Designing an antibody Fv against a Clostridium DUF2922 domain-containing protein

The target, a DUF2922 domain-containing protein from Clostridium: MEYTLAMNFLTESGLKTTLSVSGVKTSLTKDEVNALMDIVISKNIFETNSGDLVKKAGAQLTQRQVTKFDVA

The starting Fv: VH: EVQLVESGGGLIQPGGSLRLSCSASEFTPNIIAETWVRQAPGKGLEWVSIIILVGLIFYADSVKGRFSISRDDSRNTLYLQMNSLRAEDTAVYYCARDEDDDPSPPYGFRFQIWGQGTMVTVSS VL: QSALTQPPSASGSPGQSVTISCTGTRSDDRITRYASWYQQHPGKAPKLIISESSKRPSGVPARFSGSKSGNRASLTVSGLQTEDEADYYCSSSVRGRPVQVFGTGTKVTVL

Structure prediction before any mutation:
Amino acid sequence: MEYTLAMNFLTESGLKTTLSVSGVKTSLTKDEVNALMDIVISKNIFETNSGDLVKKAGAQLTQRQVTKFDVA
Amino acid sequence: EVQLVESGGGLIQPGGSLRLSCSASEFTPNIIAETWVRQAPGKGLEWVSIIILVGLIFYADSVKGRFSISRDDSRNTLYLQMNSLRAEDTAVYYCARDEDDDPSPPYGFRFQIWGQGTMVTVSS
Amino acid sequence: QSALTQPPSASGSPGQSVTISCTGTRSDDRITRYASWYQQHPGKAPKLIISESSKRPSGVPARFSGSKSGNRASLTVSGLQTEDEADYYCSSSVRGRPVQVFGTGTKVTVL
Repeated sequence: MEYTLAMNFLTESGLKTTLSVSGVKTSLTKDEVNALMDIVISKNIFETNSGDLVKKAGAQLTQRQVTKFDVA
Repeated sequence: EVQLVESGGGLIQPGGSLRLSCSASEFTPNIIAETWVRQAPGKGLEWVSIIILVGLIFYADSVKGRFSISRDDSRNTLYLQMNSLRAEDTAVYYCARDEDDDPSPPYGFRFQIWGQGTMVTVSS
Repeated sequence: QSALTQPPSASGSPGQSVTISCTGTRSDDRITRYASWYQQHPGKAPKLIISESSKRPSGVPARFSGSKSGNRASLTVSGLQTEDEADYYCSSSVRGRPVQVFGTGTKVTVL
């Protein structure tokens, strides 16, 4: 199973942008997600055309499951 | 004070693999980010990879798909797995750490803690 | 190739000041709001000397100062001493990239 964390932010001009991370652990907590998003903002990791990321605007964890069938 | 020590460097043929280790002298729960930075002989510093908190990972384009950063908290060790090595990967590799020691979050990375470097030579 | 350009060298006599610039290489390369500066003596690891454009970490002498205006960061070493002979690198995020880059580096020589 693979989990993807999508983190949504607002830029200085108020536009939304999303940063996604694949391969995250299944037991991510709200506090861990908040801490990660706070660091993305405070360390100024990204600069966009609409300014820096300045506000957290939500996050979601998505599970992807792949079942393979050997059809020979 | 935390001390970082890199190891695992050496001479390798093109196409080979090496795993670098960066051992920390003590566990600290306040790690913000850990990074690998390399320096080819006589050249400037080049960022290679970073792991932020619990798993936000980025790579320089020049190493993406060939290098993999990882962390083993039980051993206080950061790793860099380097596959499909090329001559241009020849460099001293440093690990460095940004730790949260300020109640006001500072903007930008502050890599205050560095290892001594380990030399990787990729040559026929 | 770095998105941040520094002069390749700078020099001064003991007691003088030197100032090193760090700018985006192309018109669309941008230093973010904050820059850091690292000092590197030969054979040694880099040492952080300025963070957030102008803050000195504990233990860094007051003769090191930094500033930033627009797309230009500056490091000034006043009261130059022989131990200040080293390579100096700026570092900052660049637009559209997920991580910071290092400048091209400046070798400071004390005459």

Binder residues carry the prefix VH or VL, and all others belong to the target. Numbering is sequential along each chain. The structures here are computer models, and every binding outcome is a prediction drawn from them, with nothing measured.

The site combines a hydrophobic patch with polar surroundings. From CDR-H2, VH Leu53, VH Leu56 and VH Phe58 cover target Leu19, Val21, Ala35, Leu36, Ile39 and Phe46. CDR-H3 gathers around target Ser42, Lys43 and Ile45, while VL reaches Glu12, Phe46, Asn49 and Asp52. Each candidate is made from, and compared with, the best design so far, called the template.

With VL Pro98→Lys, the binder likely ranks alongside the template, which stays unchanged. The CDR-L3 proline rests against target Phe46, whereas the lysine finds no lasting partner. VH Val54 gains a contact with target Leu28, and VL Arg95 trades its hydrogen bond to Asn49 for packing against Glu47, so gains may offset losses.

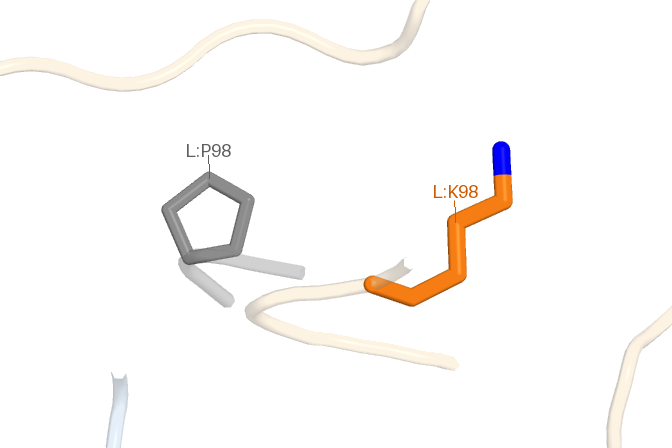
VL Pro98→Lys, with the old binder overlaid on the new pose, the old side chain gray and the new one orange; target residues, blue in close-ups, are too distant to appear. Dashes in these pictures mark polar contacts in a single prediction; the discussion ignores those that don't recur across predictions.

Introducing VH Leu53→Phe and VH Phe58→Tyr keeps predicted affinity about level, and neither is carried forward. In CDR-H2, the new phenylalanine retains the leucine's contacts with target Ala35, Leu36 and Ile39 and also reaches Glu32. The tyrosine lies against Phe46 as its predecessor does. The extra bulk and hydroxyl appear to fit without a net benefit.

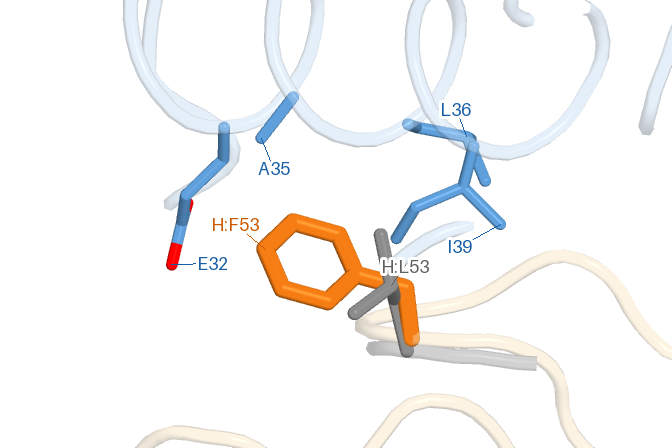
VH Leu53→Phe beside target Glu32, Ala35, Leu36 and Ile39.

Versus the template, VL Pro98→Gly is predicted to bind about equally well, and the proline stays. Glycine has no side chain to lay against target Phe46, and that contact disappears with no other change. Together with the lysine result, this suggests that the proline's packing contributes little.

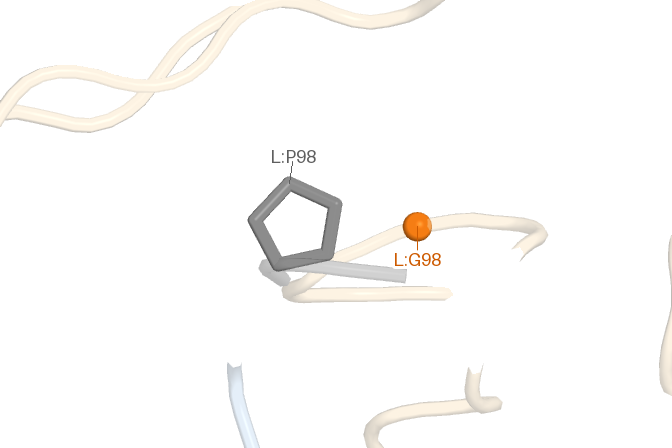
VL Pro98→Gly, with the old binder overlaid on the new pose and no target residue near enough to draw.

Under VH Leu53→Pro and VL Arg33→Lys, modelled affinity goes up, and this candidate becomes the template. Both positions actually lose contact. The leucine covers target Ala35, Leu36 and Ile39, while the proline only grazes Leu36. In CDR-L1, the arginine's salt bridges to Glu12 and Asp52 give way to a faint touch on Asp52.

Elsewhere, VH Ile52 gains packing against target Ile39, VH Val54 against Leu28 and VH Phe58 against Ile45, although some other contacts lapse. Proline restricts the backbone and may settle CDR-H2 more favorably on the hydrophobic patch, but neither replacement can be credited alone.

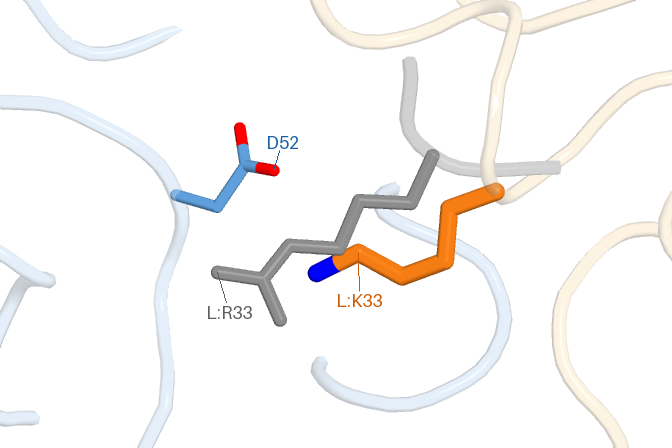
VL Arg33→Lys near target Asp52, with the old binder overlaid on the new pose.

The VH Ile52→Leu variant is predicted to bind the target far better and takes over as the template. The isoleucine touches target Leu36, Ile39 and Ile45, and the leucine only Ile39. However, VH Pro53 now meets Ile39 too, and VH Val54 gains Val24 while leaving Glu32. Moving the side-chain branch away from the backbone may let the loop as a whole fit the nonpolar surface more closely.

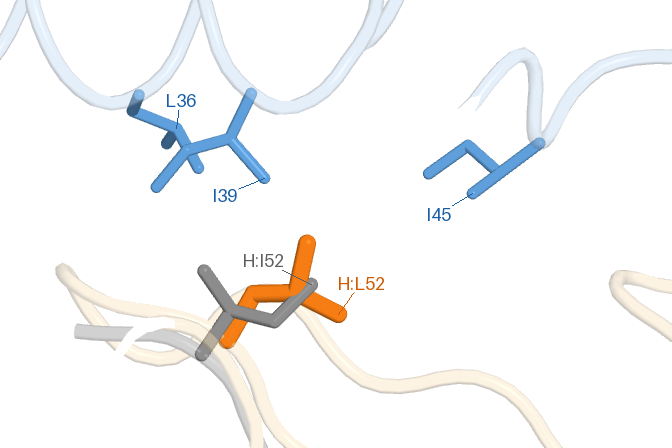
VH Ile52→Leu with target Leu36, Ile39 and Ile45.

With VH Phe109→Trp, the binder likely ranks below the template, so phenylalanine is kept. Either ring lies against target Lys43 and Ile45, but with tryptophan the neighboring VH Gly108 loses its backbone hydrogen bond to Ser42. VL contacts around Glu47 and Asp52 also rearrange. The larger ring may nudge CDR-H3 out of place while reaching no new partner.

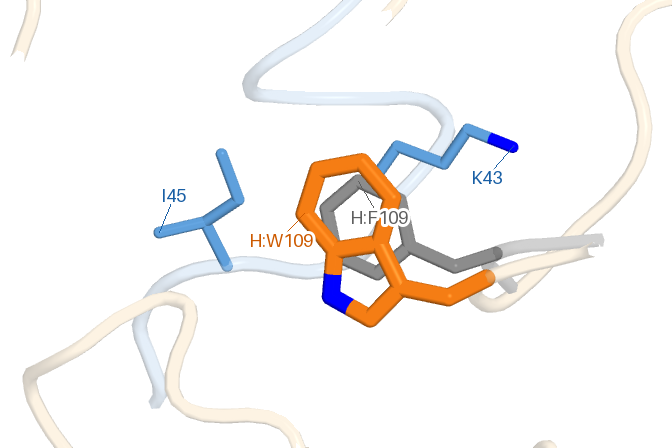
VH Phe109→Trp against target Lys43 and Ile45.

Introducing VL Arg95→Lys leaves expected affinity about the same, and the template stands. The CDR-L3 arginine forms a salt bridge with target Asp52, whereas the lysine lies along Glu47. VL Arg30 also picks up Glu47 and a hydrogen bond to Asn44. This acidic edge seems to accept more than one arrangement of basic side chains.

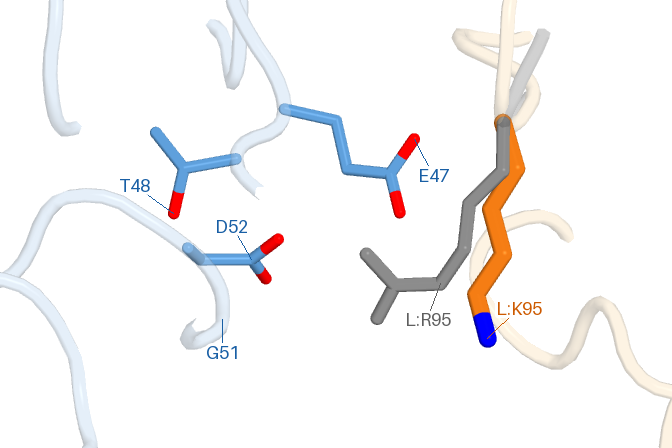
VL Arg95→Lys with target Glu47, Thr48, Gly51 and Asp52.

Compared with the template, VL Ser93→Gly binds about as well in the models and is not adopted. This CDR-L3 serine only brushes target Asn44, and glycine makes no stable contact. A backbone hydrogen bond to Glu47 passes from VL Gly96 to VL Arg95, which loses its salt bridge to Asp52. The serine hydroxyl appears to add little in this template.

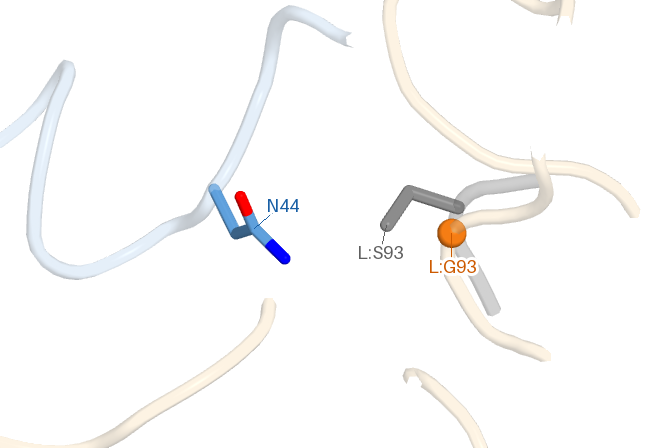
VL Ser93→Gly near target Asn44.

Under VL Arg97→Ser, predicted affinity drops sharply, and the arginine is retained. The position's own contacts do not explain this: arginine skims target Glu47, and serine skims Ile45 and Phe46. Among wider shifts, VH Gly108 loses its backbone bond to Ser42, VH Leu56 leaves Leu19 and VL Arg30 leaves Asn44, while a few contacts form elsewhere. Serine may act indirectly by altering the shape of CDR-L3.

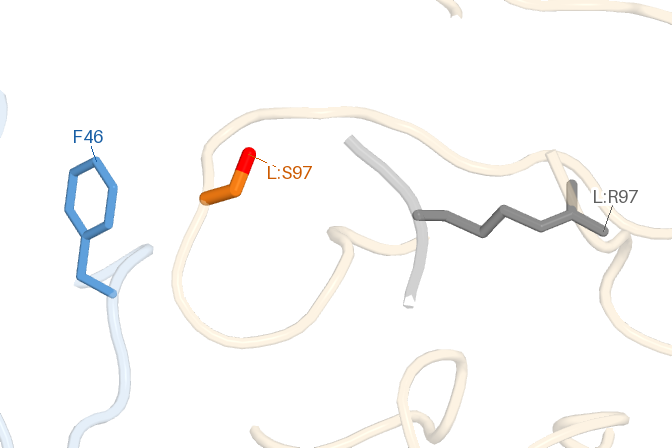
VL Arg97→Ser near target Phe46, with the old binder overlaid on the new pose.

The VL Arg30→Lys variant is expected to bind about as well as the template, which is left as it is. The CDR-L1 arginine contacts target Asn44, hydrogen-bonds to the Phe46 backbone and pairs with Asp52. The lysine merely grazes Glu47. A new salt bridge from VL Lys33 to Asp52 and added packing of VH Leu52 against Ile45 may compensate.

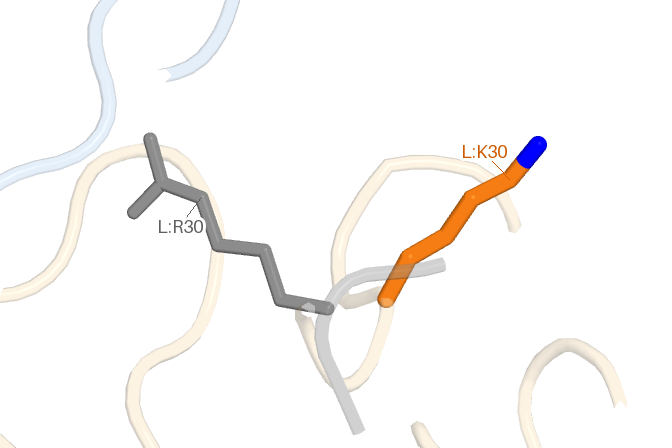
VL Arg30→Lys, with the old binder overlaid on the new pose and no target residue within drawing range.

With VH Gly55→Val, the binder likely ranks far below the template, and glycine stays. Both residues make only glancing contact with target Val21, so the added hydrophobic bulk buys no packing. The losses appear in the other chain, where VL Arg30 and VL Tyr34 leave Asn44 and VL Arg95 leaves Asp52. CDR-H2 may need a backbone shape that glycine allows and β-branched valine resists, with effects on how the whole Fv sits.

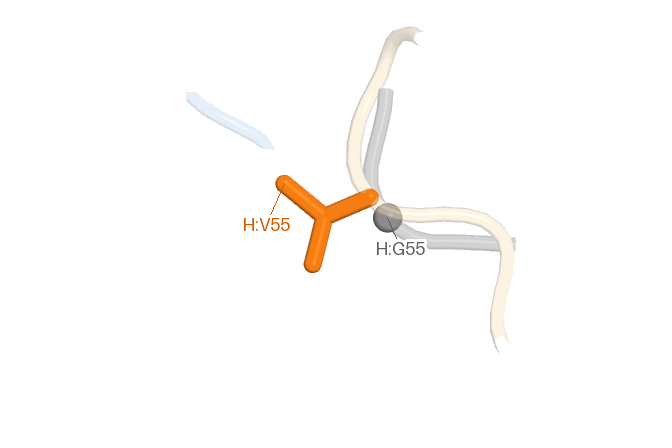
VH Gly55→Val, with no target residue close enough to show.

Introducing VH Asp98→Glu raises computed affinity, making this candidate the template. Both acids form a salt bridge from CDR-H3 to target Lys43, but glutamate's extra methylene may permit a more comfortable geometry. VL Ser93 also gains packing against Asn44 and VL Arg95 a salt bridge to Glu47, while VL Val99 loses its packing on Ile45.

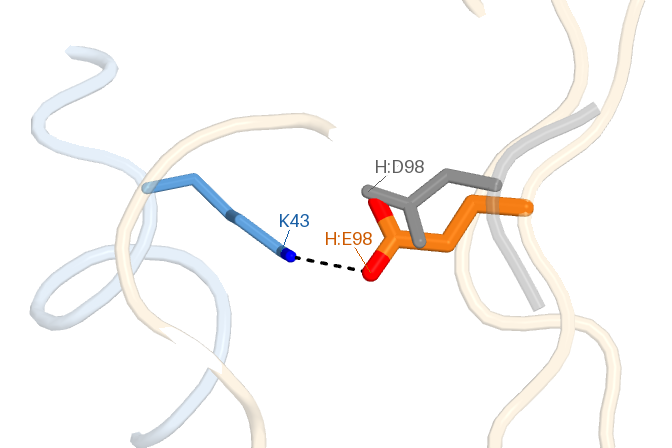
VH Asp98→Glu with target Lys43.

Versus the template, VL Arg97→Gln is predicted to bind similarly and is not carried forward. The arginine has no persistent target contact in this template, glutamine just reaches Glu47, and the other contacts hold. Positive charge therefore seems unnecessary here. The contrast with serine may reflect a preference for a longer side chain, although the two candidates come from different templates.

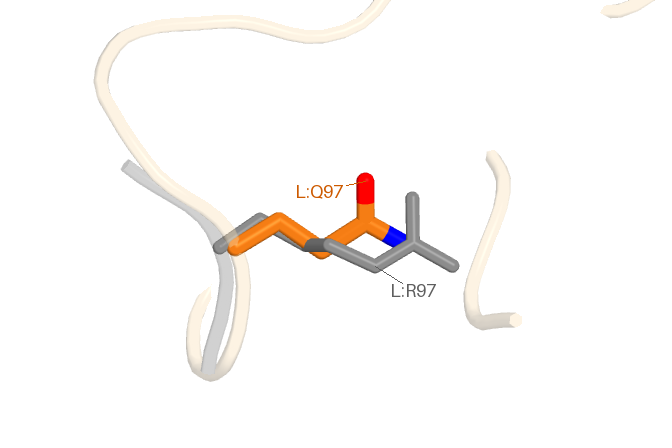
VL Arg97→Gln, with no target residue near enough to appear.

Under VH Leu56→Met and VH Pro105→Ile, modelled affinity falls steeply, and neither is kept. In the template, the leucine nestles among target Leu19, Val21 and Leu36, and the CDR-H3 proline rests on Asp38. The candidate cannot be placed reliably on the target, so its contacts are unknown. A more flexible methionine, the loss of proline's backbone restraint, or both could be responsible.

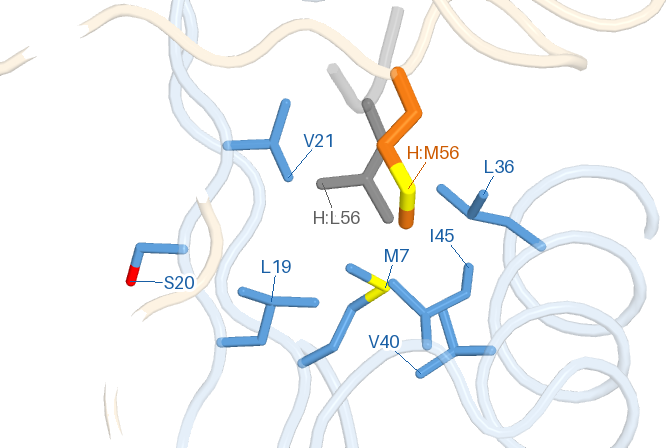
VH Leu56→Met with target Met7, Leu19, Ser20, Val21, Leu36, Val40 and Ile45.

The variant with VH Pro53→Leu and VH Pro105→Ser is predicted to bind far worse, so both prolines remain. The restored leucine regains target Ala35 and Leu36 alongside Ile39, but VH Leu52 loses Ile39, and the serine gives up the contact with Asp38. The adjacent leucines may compete for space, or CDR-H3 may loosen. Both candidates that replace VH Pro105 fare badly, though neither isolates its effect.

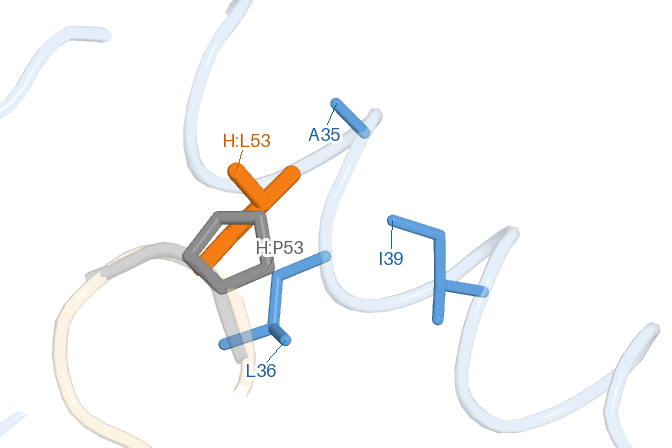
VH Pro53→Leu beside target Ala35, Leu36 and Ile39.

The best design overall carries VH Ile52→Leu, VH Leu53→Pro, VH Asp98→Glu and VL Arg33→Lys. It is predicted to bind far better than the starting Fv, and its interface is modelled with confidence.

Its sequence: VH: EVQLVESGGGLIQPGGSLRLSCSASEFTPNIIAETWVRQAPGKGLEWVSIILPVGLIFYADSVKGRFSISRDDSRNTLYLQMNSLRAEDTAVYYCAREEDDDPSPPYGFRFQIWGQGTMVTVSS VL: QSALTQPPSASGSPGQSVTISCTGTRSDDRITKYASWYQQHPGKAPKLIISESSKRPSGVPARFSGSKSGNRASLTVSGLQTEDEADYYCSSSVRGRPVQVFGTGTKVTVL

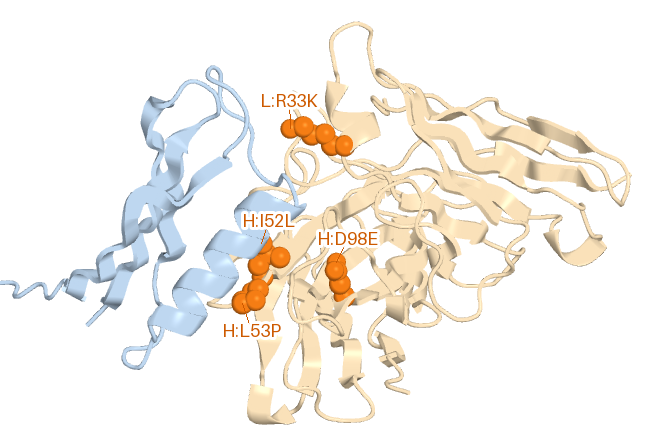
The whole final complex, with the target pale blue, the binder pale orange and side chains that differ from the start shown as orange spheres.

The predictions favor a binder whose CDR-H2 fits closely over the target's hydrophobic patch. VH Leu52 and VH Pro53 join VH Ile32 on target Ile39, VH Val54 covers Val24, Leu28 and Leu36, VH Leu56 covers Leu19, Val21 and Leu36, and aromatic VH Phe58 spans Leu19 and Ile45. In CDR-H3, they favor glutamate over aspartate at VH 98 to pair with target Lys43, phenylalanine at VH 109, and an intact backbone bond from VH Gly108 to Ser42. VL meets target Asn44, Glu47 and Asp52 with polar and basic side chains and is more forgiving, accepting lysine at VL 30 or VL 95, glycine at VL 93, glutamine at VL 97, and lysine or glycine at VL 98.

The predictions argue against valine at VH 55, tryptophan at VH 109 and serine at VL 97, and against replacing VH Pro105 together with either VH Leu56 or VH Pro53 in the ways tried here. On this target, the fit of a whole loop appears to matter more than how much surface any one side chain touches.